# Mutations in a minibinder for bacterial peptide deformylase

Target, bacterial peptide deformylase: MAILPIYTYGAEVLKKTAKPVKAVSDELRELIDDMFETMYQANGIGLAAPQVGVSLRLLVADISMIEEYAETAPMVIINPQILSTRGEATMEEGCLSIPGVRETVTRPKLITLKYRDENFEEHIEEIDGLMSRVIQHELDHLNGELFVEKLDSKTRRDLKEELEAIKRGDVEAEYELAEK

Starting binder: MRRRRRREPSPAEEERYIRILRRLRRQERELLELLAAPGLSRRERSYLSRRLFRVYARQRIIEAILNGEEVEFDF

Structure prediction before any mutation:
């Protein structure tokens, strides 16, 4: 298992549409383990493969570090597709790839998600609550999208200098960041 | 650095978190013993390691709460 460096705002890998996973090889299983270790070390509750420099449609999520959710299981989500959505929720988000930036975002409350698990078995599930929010955030990374793009224009203007500093590499975090 | 707000747990909350932390420390010891065993397959090692790192993360979070820190999670 290894801690992987996290790619930050401005990195090309974060702007790409990630490629589908075709099969679960031993190398993919190792990446999944490394992604979990990286996420836990960074106090993250989600992580997408592009954030660790790998342009694959793979994300991991675990909200059980939050005591209210301690009984939830971690998820490995491969080739996800949101089939439908219902409702709205507004919630504060932060991103390991945009250190120090937290803002509220409105997204669907409930999603119907088609995905493959780490055994490459297909599931269609309704997901709500905090896990729904985390998965939607990570799925955006697979499409080259960042949560700051959902903010209103005033908030984006207020963040402009901070985002440009991150893009230049003028940023620090308590976890390893990829070199620019 | 982001500004942190202090929130001290109540005595009842503190007692609950201490019990959770003791359980997590026991889980840590058990996982370390299992990981030290000879003959683990790659998949067995992977499974145990994920659980161990989750336990470490939960311990750090509980310790921060007991120290009166607000904990924020990134997506």
């Amino acid at each position: 298992m290894a801690i992987l460096p996290i790619y930050t705002y401005g990195a090309e890998v974060l702007k790409k549409t990630a490629k589908p996973v075709k099969a679960v090889s031993d190398e993919l299983r190792e990446l999944i383990d490394d992604m979990f270790e990286t996420m836990y070390q960074a106090n993250g509750i989600g992580l997408a493969a592009p954030q660790v420099g790998v342009s694959l449609r793979l994300l991991v999520a675990d909200i059980s570090m939050i005591e209210e959710y301690a009984e939830t299981a971690p998820m490995v989500i491969i080739n996800p597709q949101i089939l439908s959505t219902r409702g709205e929720a507004t919630m504060e988000e932060g991103c390991l790839s945009i250190p120090g930036v937290r803002e509220t975002v409105t997204r669907p409350k409930l999603i119907t998600l088609k995905y493959r698990d780490e055994n490459f078995e297909e599931h269609i599930e309704e997901i709500d609550g905090l896990m729904s929010r985390v998965i939607q955030h990570e799925l955006d990374h697979l499409n080259g999208e960042l949560f700051v793009e959902k903010l209103d224009s005033k908030t984006r203007r207020d963040l402009k200098e901070e985002l440009e500093a991150i893009k230049r590499g003028d940023v620090e975090a308590e976890y390893e960041l990829a070199e620019k | 650095m982001r500004r942190r707000r202090r929130r001290e747990p109540s005595p009842a909350e503190e007692e609950r978190y201490i019990r959770i932390l003791r359980r997590l420390r026991r889980q840590e010891r058990e996982l370390l013993e299992l990981l030290a065993a000879p003959g683990l397959s790659r998949r067995e090692r992977s499974y145990l390691s994920r659980r161990l790192f989750r336990v470490y993360a939960r311990q750090r979070i509980i310790e921060a709460i007991l120290n009166g820190e607000e904990v924020e999670f990134d997506f």

All structures and binding effects described here come from computational prediction, not from measurement.

1. How does F75Y, at the binder's C-terminus, change affinity for the target? Prediction: Probably leaves it unchanged. Like phenylalanine, tyrosine lies against target I45, E93, R133, V134 and H137 and makes a backbone hydrogen bond with G94. It adds hydrogen bonds to the target backbone at E92 and L96, but these bring no evident gain. The starting design remains the parent, the best design so far, from which the next mutant is made.

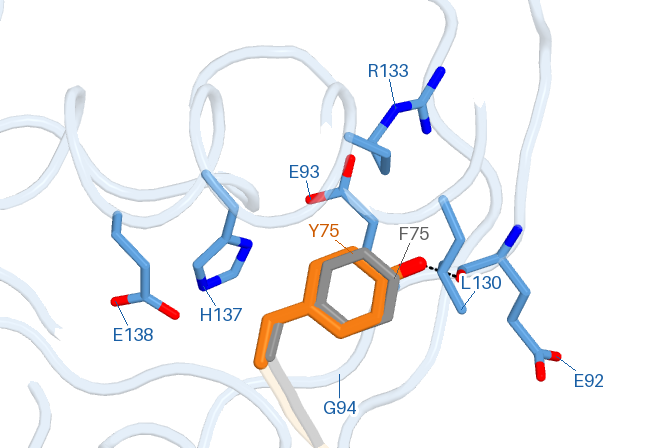
F75Y, with the old side chain in gray, the new one in orange, and target residues including E92, G94, R133 and H137 in blue. Throughout, dashed lines are the polar contacts of just the one model drawn; the text counts only contacts that most of the models share.

2. How would F73E, in the binder's C-terminal loop, change the interaction with the target? Prediction: It would weaken it greatly. F73 rests on a hydrophobic patch formed by target I45, M65 and I66. Glutamate still reaches the isoleucines but loses M65 and the backbone hydrogen bond to target R102, and binder R58 loses its salt bridge to target E67. A carboxylate is probably costly to strip of water against such a greasy surface. The parent keeps F73.

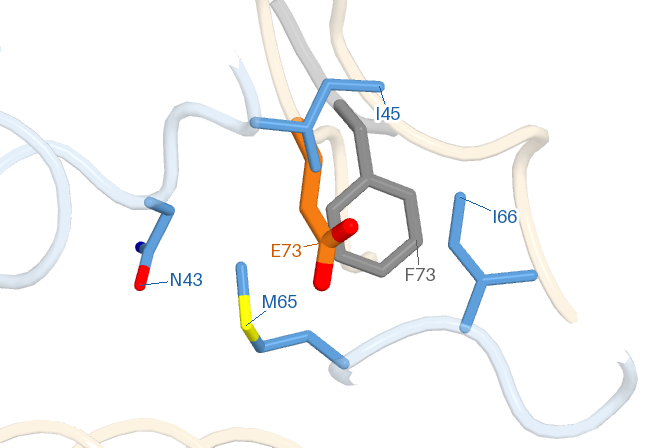
F73E beside target N43, I45, M65 and I66.

3. In which direction does R50Y, in the binder's second helix, shift affinity for the target? Prediction: Downward; affinity likely drops sharply. R50 forms salt bridges with target D33 and E118 and leans on F36. The mutant has no reliably modelled binding arrangement, so its contacts cannot be described. Losing a positive charge beside acidic target residues is a plausible cause, and the mutation is dropped.

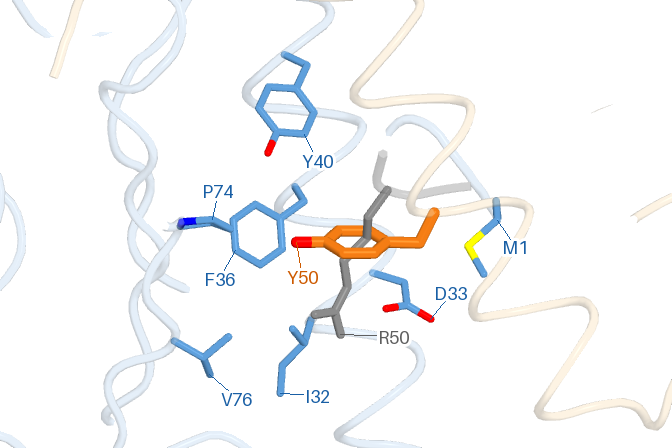
The site of R50Y, with target residues including D33, F36 and Y40.

4. Is D74I, in the binder's C-terminal loop, expected to be affinity-enhancing or affinity-reducing? Prediction: Expected to be reducing. D74 touches target G94, C95 and L96, makes a backbone hydrogen bond with I45, and forms a salt bridge with R102. Isoleucine gives up the bridge and the G94 contact, adds a backbone bond to target N43, and shifts the binder's placement. Its bulky, branched side chain may fit poorly here, although this round alone cannot separate shape from charge. D74 stays.

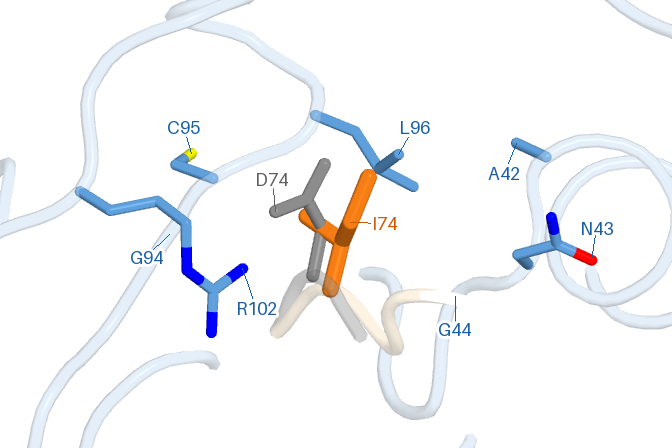
D74I among target N43, G94, C95, L96 and R102.

5. How does R50H, in the second helix, change affinity for the target? Prediction: Probably lowers it a great deal. Histidine touches target D33 and hydrogen-bonds to it, but the salt bridges to D33 and E118 and the contact with F36 are gone. Histidine is shorter than arginine and mostly neutral. Taken with the tyrosine result, this suggests that the site favors a long, positive side chain, and the parent retains R50.

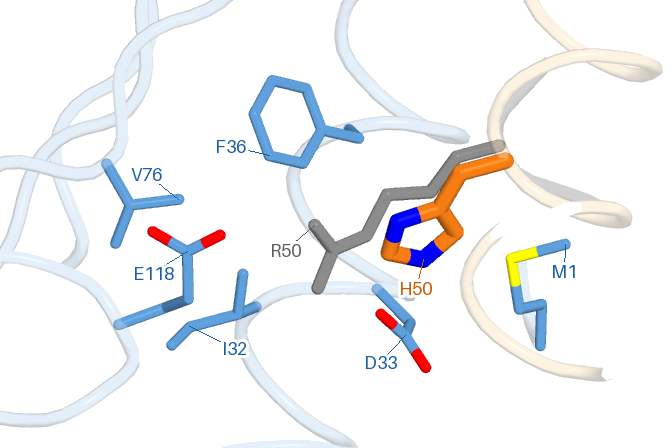
R50H near target D33, F36 and E118.

6. How would F75T, at the C-terminus, change the interaction with the target? Prediction: It would weaken it severely. Threonine stays against target I45, V134 and H137 and adds hydrogen bonds to G94, L96 and H137, but it no longer reaches E93 or R133. Elsewhere, binder I20, S49 and F53 lose contact with target E67, M1 and Y40, respectively. The new polar bonds apparently cannot replace a large side chain that fills this pocket, so F75 remains.

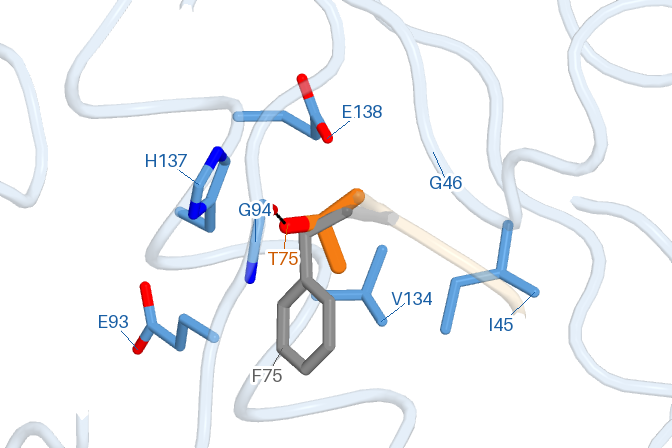
F75T with target I45, E93, G94, V134 and H137.

7. In which direction does F53K, in the second helix, shift affinity for the target? Prediction: Downward; affinity likely falls steeply. The phenyl ring spans target M1, E37 and Y40, whereas lysine keeps only M1 and forms no salt bridge with E37. The binder shifts, and its S46 loses a hydrogen bond to target D33. A broad ring probably helps seat the helix in a way that a flexible, charged chain cannot. The mutation is discarded.

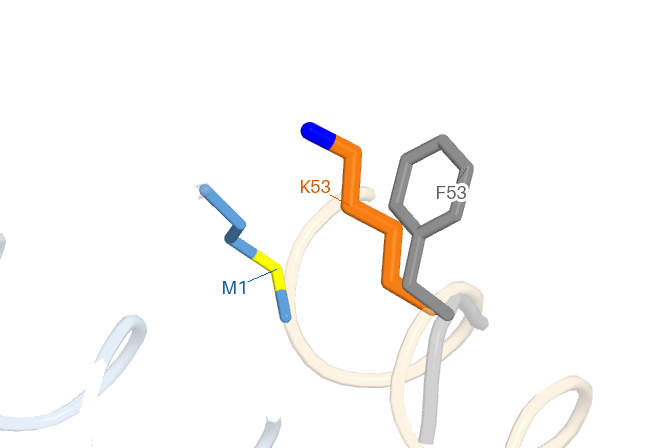
F53K near target M1, with the old binder laid onto the new pose.

8. Is E72L, in the C-terminal loop, expected to be affinity-enhancing or affinity-reducing? Prediction: Expected to be enhancing. E72 forms a salt bridge with target R102 but also sits near the negative charge of target E92. Leucine keeps contact with R102 while giving up both charge interactions, and binder I62 now meets target E67. Relief of the repulsion may outweigh the lost bridge, and leucine can lie along the hydrocarbon part of an arginine. The E72L design becomes the parent.

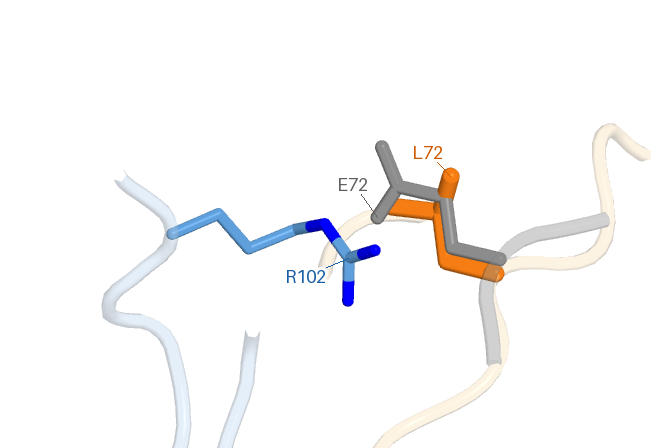
E72L next to target R102.

9. How does D74Q, in the same loop, change affinity for the target? Prediction: Probably leaves it unchanged. Glutamine loses the salt bridge to target R102, keeps the L96 contact and the backbone bond with I45, and adds hydrogen bonds to the backbones of N43 and C95. The negative charge therefore looks dispensable, which points toward shape as the difficulty with isoleucine in round 4. The parent keeps D74.

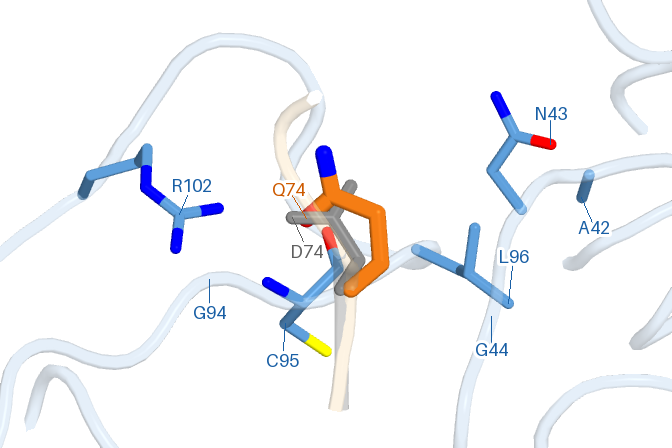
D74Q alongside target N43, C95, L96 and R102.

10. How would A57V, in the second helix, change the interaction with the target? Prediction: It would weaken it greatly. Both alanine and valine touch target Y40, and the mutant even gains contacts elsewhere, so the contacts do not explain the result. Valine branches close to the backbone and might crowd Y40 or suit the helix less well. A57 is retained.

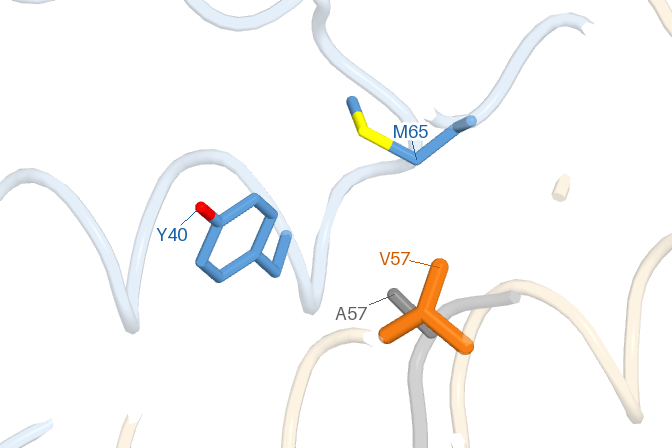
A57V with target Y40 and M65.

11. In which direction does F53Y, in the second helix, shift affinity for the target? Prediction: Neither direction; affinity is likely unchanged. Tyrosine preserves the contacts with target M1, E37 and Y40 and adds a hydrogen bond to E37. Set beside the lysine result, this suggests that the ring is what matters, while the new bond may do little more than replace one to water. The parent is unchanged.

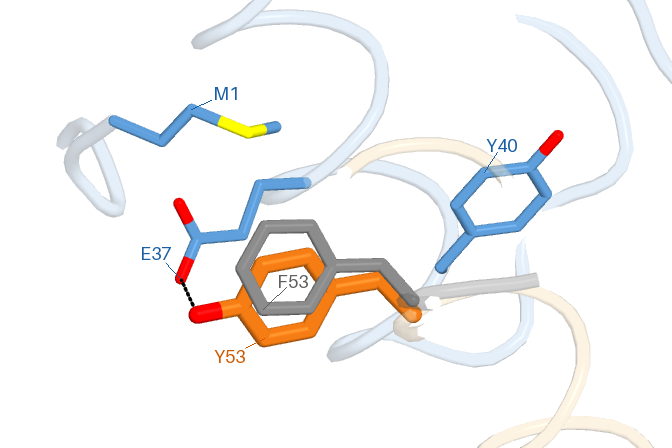
F53Y beside target M1, E37 and Y40.

12. Is R3S, in the binder's first strand, expected to be affinity-enhancing or affinity-reducing? Prediction: Expected to be neither. Neither arginine nor serine makes a lasting contact with the target, so the lost length and charge probably have little to act on. Elsewhere, binder S49 regains target M1 and binder I62 leaves target E67, with no clear net effect. R3 stays.

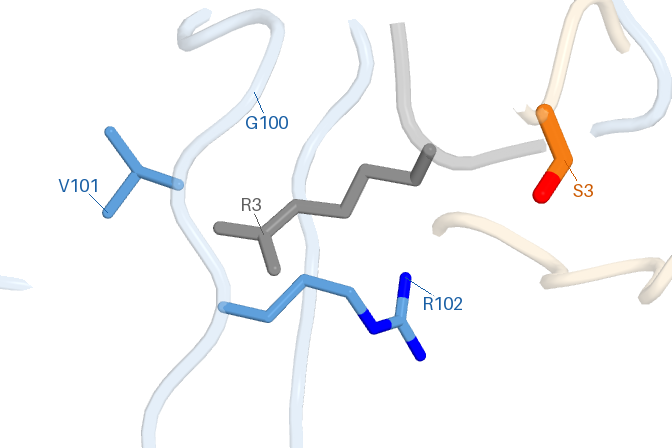
R3S shown with target G100, V101 and R102.

13. How does R54K, in the second helix, change affinity for the target? Prediction: Probably raises it. In the parent, R54 lies against target Y40 and forms a salt bridge with D62. Lysine keeps both interactions and adds a hydrogen bond to target S64, so its compact charged tip may fit this spot better. Indirect changes could also count, since binder R4 gains a salt bridge to target E92 while binder R50 loses its bridge to target E118. R54K joins E72L in the new parent.

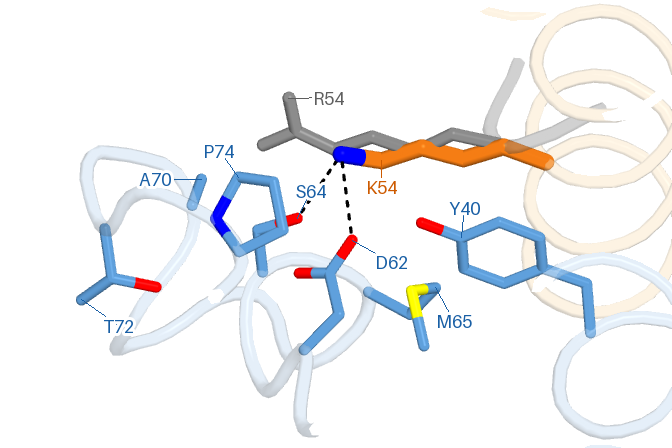
R54K among target residues including Y40, D62 and S64.

14. How would R2Q, in the binder's N-terminal loop, change the interaction with the target? Prediction: It likely wouldn't change it. R2 only grazes target E174, and glutamine settles against target R102 instead. Trading one peripheral contact for another seems to matter little, and the mutation is not carried forward.

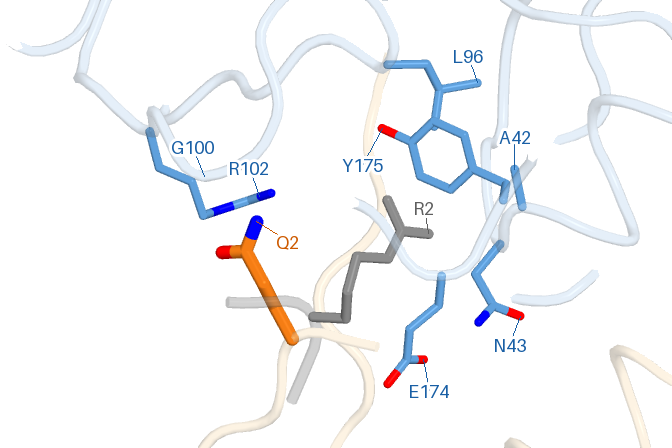
R2Q with target residues including R102, E174 and Y175.

15. In which direction does D74A, in the C-terminal loop, shift affinity for the target? Prediction: Neither direction; affinity likely stays about the same. Alanine loses the salt bridge to target R102 and the G94 contact, yet it still touches C95 and L96 and makes backbone hydrogen bonds with N43 and I45. With both alanine and glutamine tolerated, this position seems to work mainly through its backbone. The parent again keeps D74.

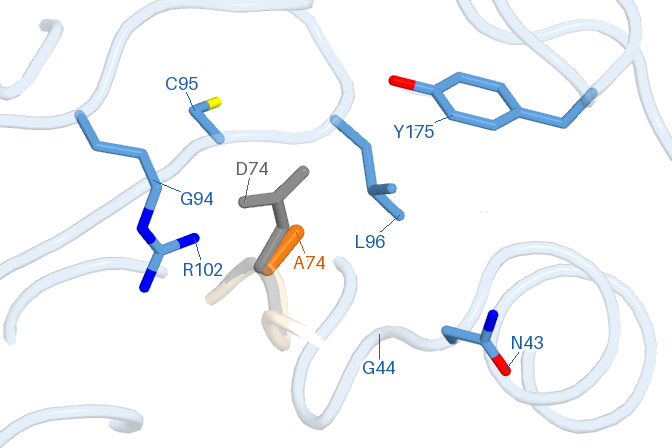
D74A near target N43, G94, C95, L96 and R102.

16. Is R60Y, in the second helix, expected to be affinity-enhancing or affinity-reducing? Prediction: Expected to be neither. R60 hydrogen-bonds to target N43 and to the backbone of Y40, whereas tyrosine simply rests against N43. Either those bonds contribute little or the ring's contact makes up for them. R60 remains in the parent.

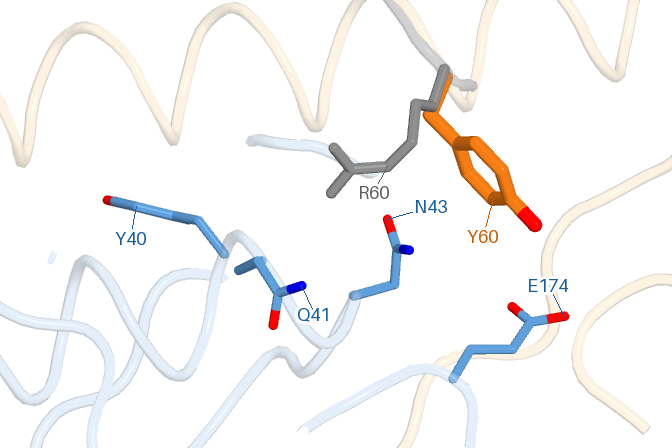
R60Y with target Y40, Q41, N43 and E174.

17. How does F75M, at the C-terminus, change affinity for the target? Prediction: Probably leaves it unchanged. Methionine misses target L130, which F75 touches in this parent, but keeps I45, E93, R133, V134, H137 and the backbone bond with G94. Since tyrosine and methionine are tolerated and threonine is not, the pocket appears to want reach and nonpolar bulk, with or without a ring. F75 is kept.

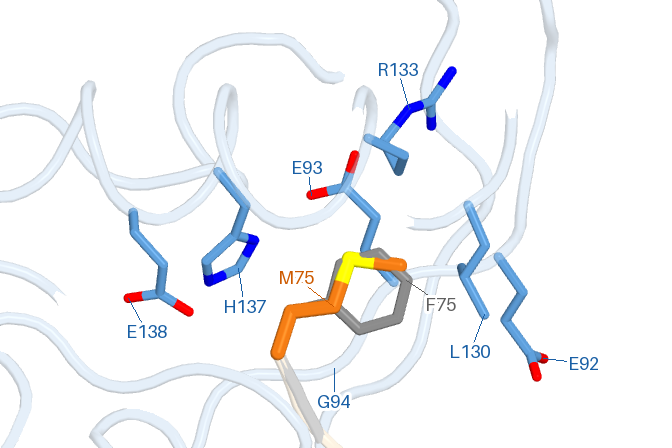
F75M among target E93, G94, L130, R133 and H137.

18. How would S49L, in the second helix, change the interaction with the target? Prediction: It likely wouldn't change it. Leucine keeps serine's contact with target M1 but cannot make its hydrogen bond to E37. Nearby, binder R50 recovers its salt bridge to target E118 but sits less closely against D33, and binder F53 trades target I3 for M1. These gains and losses may roughly cancel, and the parent stands.

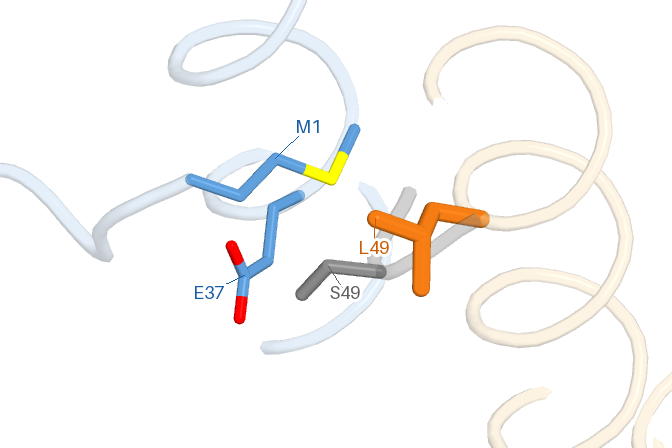
S49L beside target M1 and E37.

The best design overall carries E72L and R54K. Its interface is modelled with confidence, and it is predicted to bind better than the starting design.

Final binder: MRRRRRREPSPAEEERYIRILRRLRRQERELLELLAAPGLSRRERSYLSRRLFKVYARQRIIEAILNGEEVLFDF

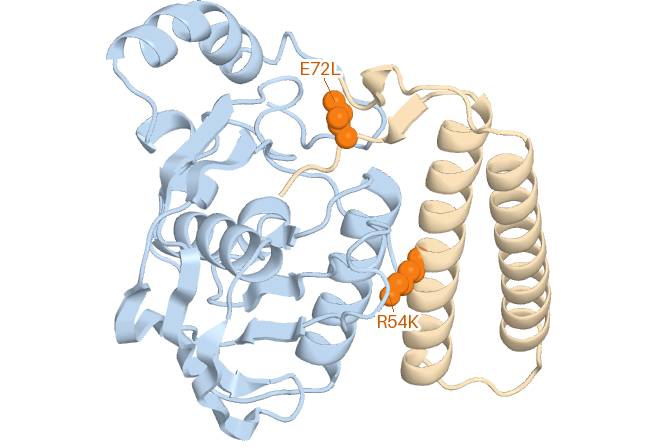
The final complex, with the target in pale blue, the binder in pale orange, and the side chains changed by E72L and R54K as orange spheres.

The predictions favor a binder that holds this target with both its C-terminal loop and its second helix. In the loop, they favor phenylalanine at position 73 against target I45, M65 and I66, and a large, mostly nonpolar side chain at 75 against target R133, V134 and H137. Leucine is preferred to glutamate at 72, near target E92 and R102. Position 74 pairs with the target backbone and accepts aspartate, glutamine or alanine.

Along the helix, the predictions favor arginine at 50 facing target D33, an aromatic ring at 53 over target E37 and Y40, lysine at 54 beside target D62 and S64, and a small alanine at 57. The mutations tried at binder positions 2, 3, 49 and 60 make little predicted difference. The changes to avoid, judging by the modelled losses, are a charged residue in place of the ring at 53 or 73, a neutral ring at 50, a small polar residue at 75, and a β-branched residue at 57 or 74.